User: What surface does this minibinder cover on its target, a bacterial coiled coil domain-containing protein?

Target: MRTRDEWVEQAKAKLDEWNAELDRLEGKAQSAKAEREAQYRRVIERLQGYRDEARERLEEIQRAGDDAWDDLREGLQKSWSALTEGFRAALDEFRSGGEPEAPPPPPTPESGPPEARS

Starting binder: SESKKAQKDRRRIMKAFIQIEKSLKGILKGLAEISDGKKAAKTLKIAAKIQEQIDENEEFLEKLKAEDAA

Advisor: It covers a long, mostly hydrophobic face formed by the target's helices, with charged residues along the edges. The 70-residue binder lays its first helix along this face and its second alongside. All structures and binding effects described here are computed predictions, not measurements. Each mutant is compared with the reference, meaning the best design so far.

User: What does R10M/K22E do to the starting binder?

Advisor: Predicted affinity falls, so the start remains the reference. In helix 1, methionine keeps arginine's packing against target A68, D71 and L72, while position 22 has no lasting contact either way. Both substitutions make the binder more negative, which may suit the target's acidic edges poorly.

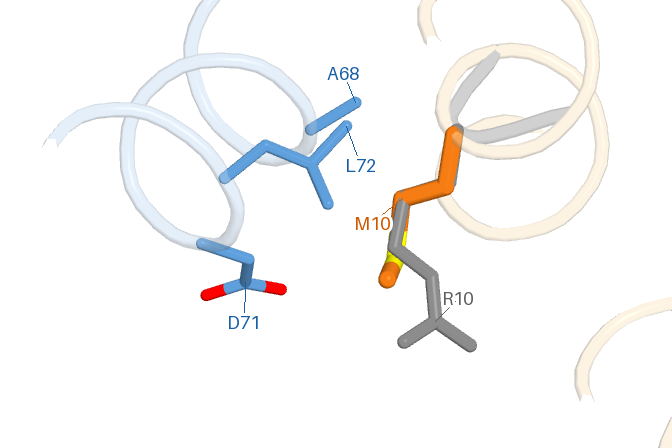
R10M beside target A68, D71 and L72, with the old side chain gray, the new one orange and target residues blue. Only one of the repeated predictions is pictured each time, with dashes for its possible hydrogen bonds; a bond that most other predictions lack is treated as absent in the text.

User: And R10A/S23T?

Advisor: This mutant is expected to be a much weaker binder and is dropped. Alanine only grazes target A68 and L72 and loses D71, while threonine rests on target Y50 as serine does. Lost packing at position 10 is a plausible cause, though threonine's branching may also strain helix 1.

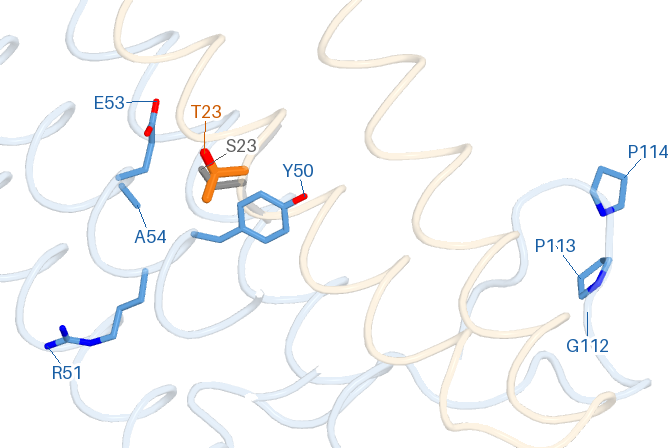
S23T with target Y50, R51, E53 and A54.

User: How about S23L/L31N?

Advisor: It is far less likely to bind, by the model, and is not kept. Leucine 23 adds target E53 to its Y50 contact. Asparagine 31, however, replaces packing on target L47 and F94 with glancing contacts, and the binder shifts. A polar amide probably fits this greasy patch badly, but the substitutions are not separated.

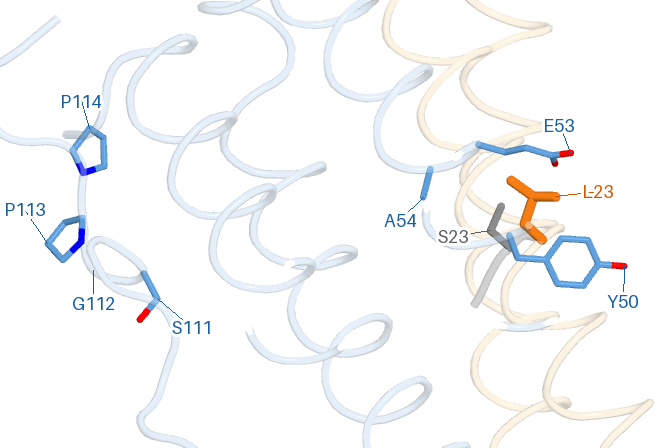
S23L with target Y50, E53 and A54.

User: What happens with L24F?

Advisor: Predicted affinity rises, and this mutant becomes the reference. Midway along helix 1, phenylalanine keeps leucine's contacts with target L83 and F87 and also reaches L15 and W80. It seems to fill this hydrophobic pocket better than leucine, which need not mean that a ring is required.

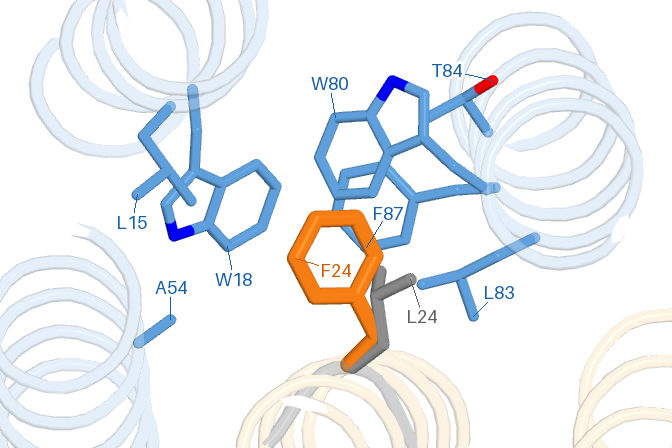
L24F among target L15, W80, L83 and F87.

User: What about R10Y/Q53W?

Advisor: The pair is predicted to be strongly deleterious, so the reference stands. Tyrosine retains arginine's packing partners and hydrogen-bonds to target D71, but carries no charge. In helix 2, tryptophan trades glutamine's hydrogen bond to the target S79 backbone for packing on A82, L83 and P107. Either the lost charge or the lost bond could matter.

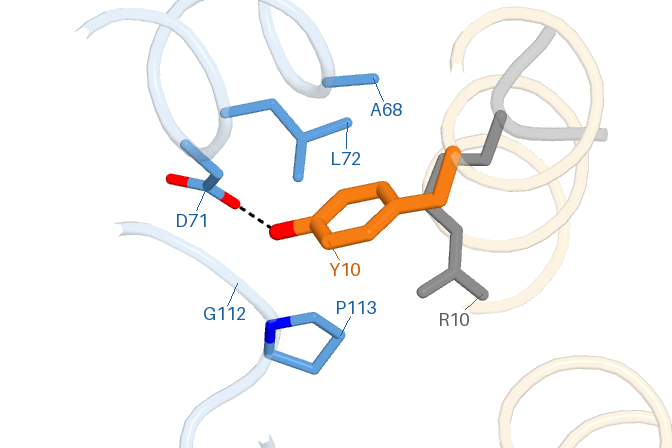
R10Y with target A68, D71, L72 and P113.

User: And R10V/F24D?

Advisor: Predicted affinity falls sharply, and the mutant is discarded. Valine loses target D71. Aspartate touches target W18 and L83 but gives up L15, W80 and F87, and the binder moves. Burying a carboxylate among hydrophobic residues is probably costly, though valine may share the blame.

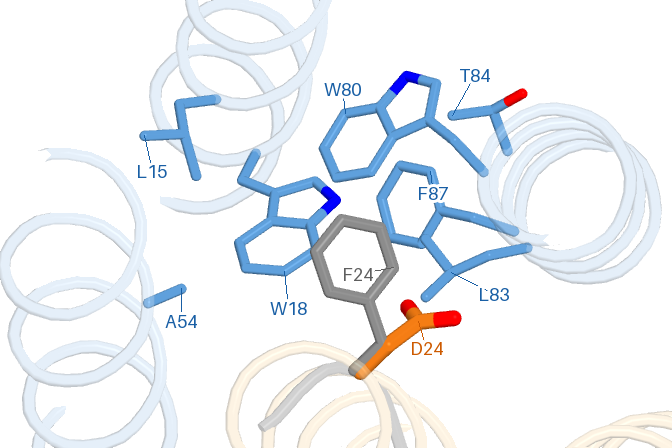
F24D among target L15, W18, W80, L83 and F87.

User: How does D9E/F24Y fare?

Advisor: It is predicted to be neutral, leaving the reference unchanged. Glutamate in helix 1 keeps the hydrogen bond to the backbone of target loop residue G65 but loses packing on A64. Tyrosine meets the same target residues as phenylalanine, suggesting that the pocket tolerates a hydroxyl.

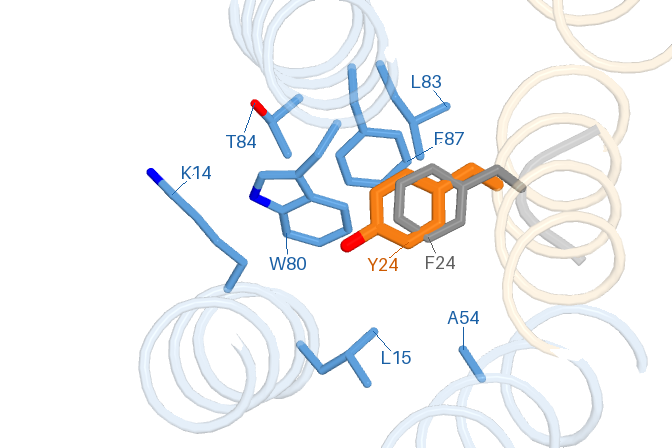
F24Y with target L15, W80, L83 and F87.

User: What does I27M/T43I do?

Advisor: This mutant is expected to be a stronger binder and becomes the reference. Methionine in helix 1 keeps target W18, L47, Y50 and F87 and adds R51. In helix 2, threonine only brushes target A90, whereas isoleucine sits against A90 and F94. Both plausibly improve nonpolar packing, so neither gets sole credit.

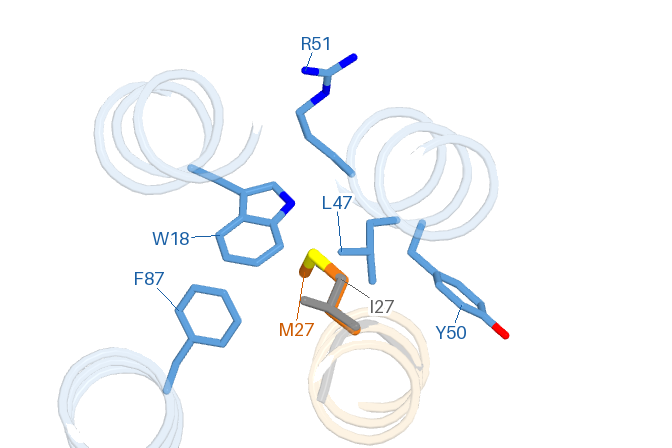
I27M among target W18, L47, Y50, R51 and F87.

User: And E2M/N57H?

Advisor: It is more likely to bind, by the model, and both substitutions carry forward. In the binder's N-terminal loop, methionine lies against target D71, where glutamate has no stable contact. In helix 2, histidine turns asparagine's faint touch on target S79 into a hydrogen bond. Binder R10 also gains a salt bridge to target D71. Removing a negative charge near that aspartate may help, as may the new bond.

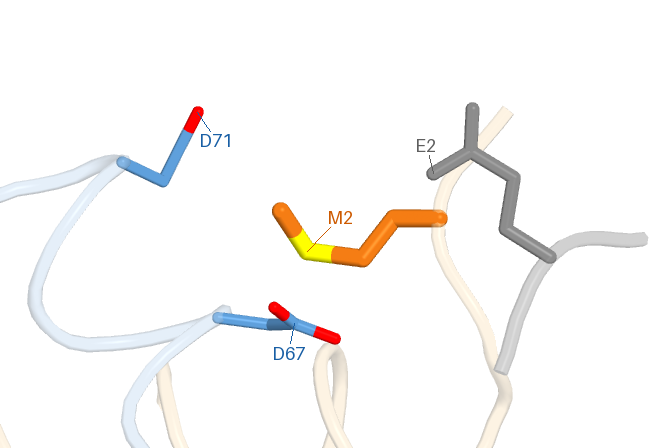
E2M near target D67 and D71.

User: What about Q19R/L28I?

Advisor: Predicted affinity holds about level, so the reference stays. In helix 1, glutamine 19 lies against target E53 and R57. Arginine forms a salt bridge with the first but sits near the positive charge of the second, and these effects may cancel. Isoleucine 28 keeps leucine's contacts with target F87 and A90.

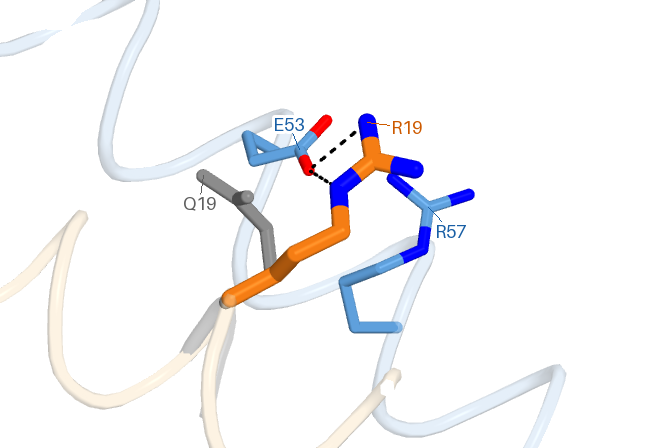
Q19R with target E53 and R57.

User: How does K42W fare?

Advisor: The substitution is predicted to be neutral and is not adopted. Lysine in helix 2 leans on target E93, and tryptophan covers A89 as well. Extra bulk at this edge apparently adds little.

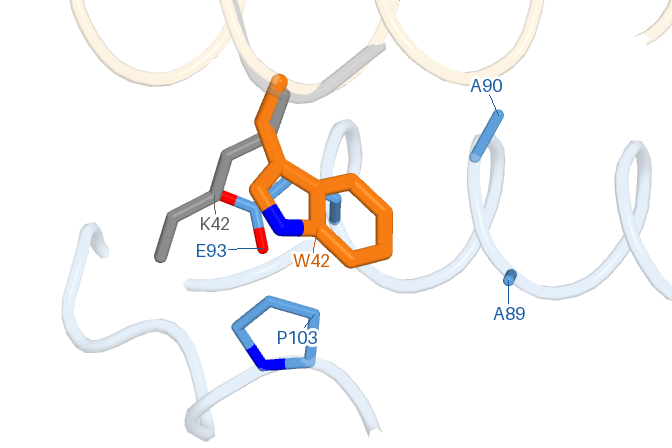
K42W beside target A89, A90 and E93.

User: And E21M/G37D?

Advisor: It is about as likely to bind, by the model, and the reference is retained. Methionine in helix 1 touches target L83 just as glutamate does, and position 37 in helix 2 has no persistent contact in either form. A few contacts change elsewhere, with no evident net effect.

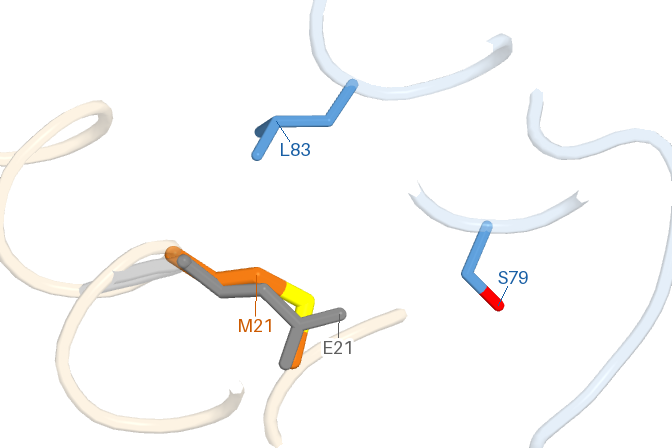
E21M near target S79 and L83.

User: What happens with I20W?

Advisor: Predicted affinity falls steeply, so isoleucine stays. From helix 1, it fits against target A54, R57 and L58. Tryptophan keeps only A54 of these and reaches A11, L15 and W80 instead. Binder F24 then loses target L15, and binder I13 loses target I61. The large ring probably crowds the core and disturbs its neighbours.

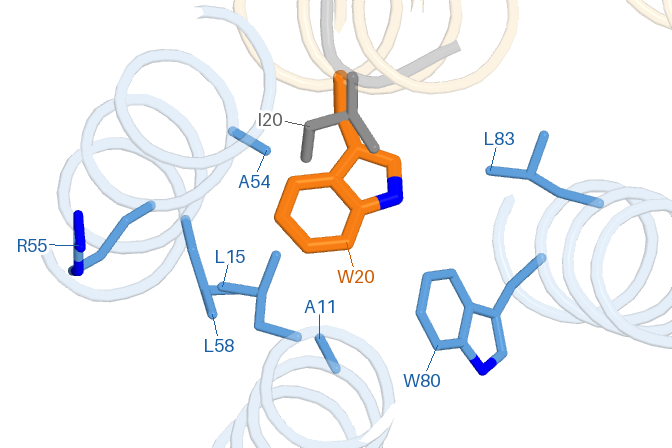
I20W among target A11, L15, A54, L58 and W80.

User: What does Q19R do alone?

Advisor: It is predicted to be neutral and is left out. Arginine again pairs with target E53 while lying close to R57, consistent with attraction and repulsion offsetting each other.

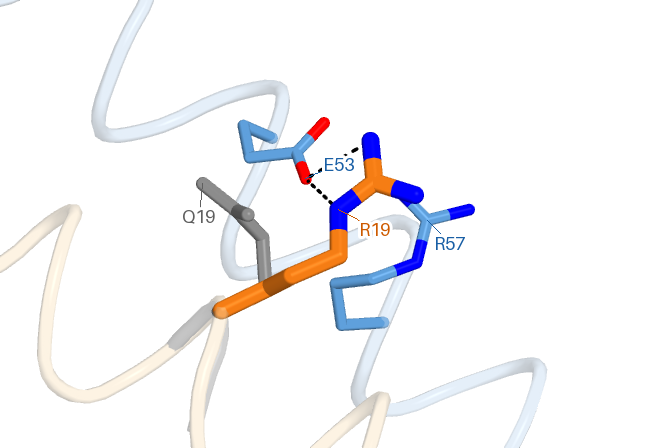
Q19R beside target E53 and R57.

User: How about F24Y/L31I?

Advisor: This mutant is expected to bind about as well as the reference, which stays. Tyrosine keeps phenylalanine's partners and adds target W18, while isoleucine meets target F94 as leucine does. Both conservative changes appear to preserve the hydrophobic fit.

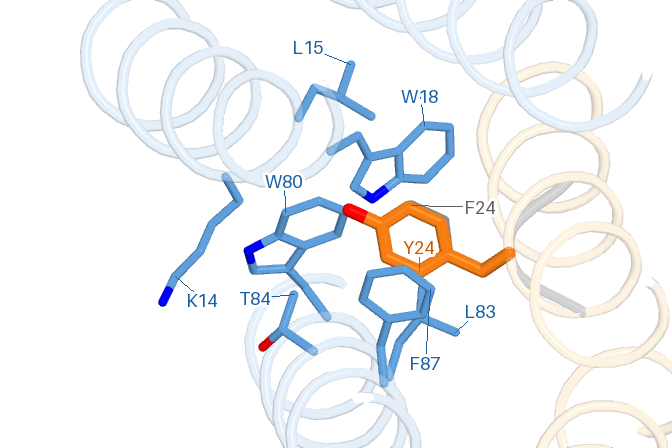
F24Y among target L15, W18, W80, L83 and F87.

User: And F17Y/F24I?

Advisor: Predicted affinity is essentially unchanged, and neither substitution is kept. Tyrosine 17 in helix 1 loses target I61 but hydrogen-bonds to S79 and the W80 backbone, while binder Q53 and H57 lose their bonds to S79. Isoleucine 24 keeps target L83 and F87 and exchanges L15 and W80 for W18. The gains and losses may balance.

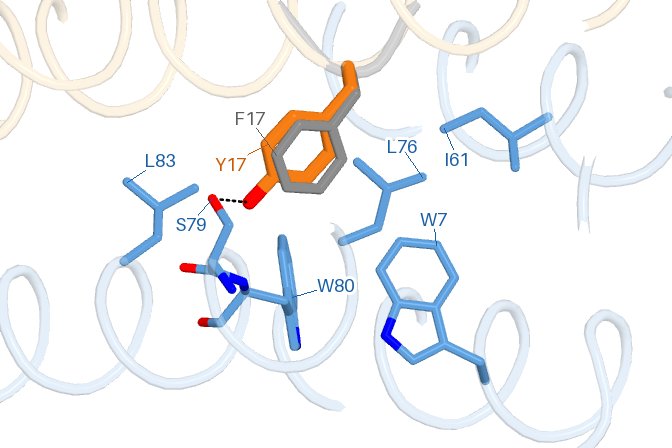
F17Y with target W7, I61, L76, S79 and W80.

User: Which design ranks best overall?

Advisor: The one carrying E2M/L24F/I27M/T43I/N57H. It is expected to be a much stronger binder than the start, and its interface is modelled with confidence.

Sequence: SMSKKAQKDRRRIMKAFIQIEKSFKGMLKGLAEISDGKKAAKILKIAAKIQEQIDEHEEFLEKLKAEDAA

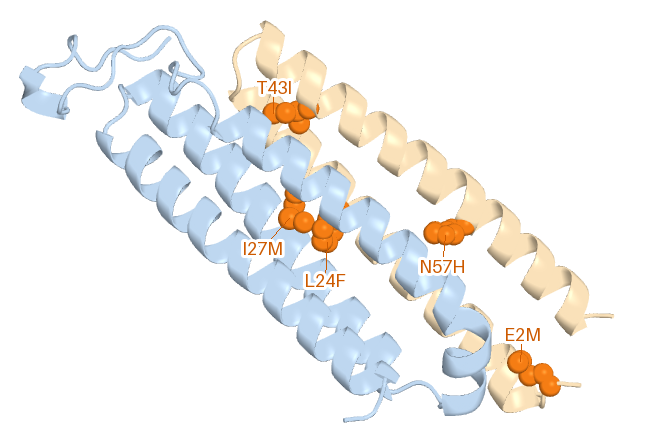
The whole complex, with the target pale blue, the binder pale orange and side chains that differ from the start as orange spheres.

User: What does this target want from a binder?

Advisor: The predictions favor a hydrophobic stripe along binder helix 1, made of I13, F17, I20, F24, M27 and L31. At position 24, phenylalanine outranks leucine, while tyrosine and isoleucine are tolerated in paired mutants. Position 20 favors isoleucine over bulky tryptophan, and position 31 accepts leucine or isoleucine.

Around that core, the favored design has I43 against target A90 and F94, hydrogen bonds from Q53 and H57 to target S79, and R10 with an uncharged residue 2 near target D71. Support for these choices, and for M27, comes from paired substitutions.

The predictions argue against crowding position 20 and, less directly, against aspartate at 24, asparagine at 31 or replacing R10. Arginine at 19 and tryptophan at 42 add contacts at the edge but bring no predicted gain.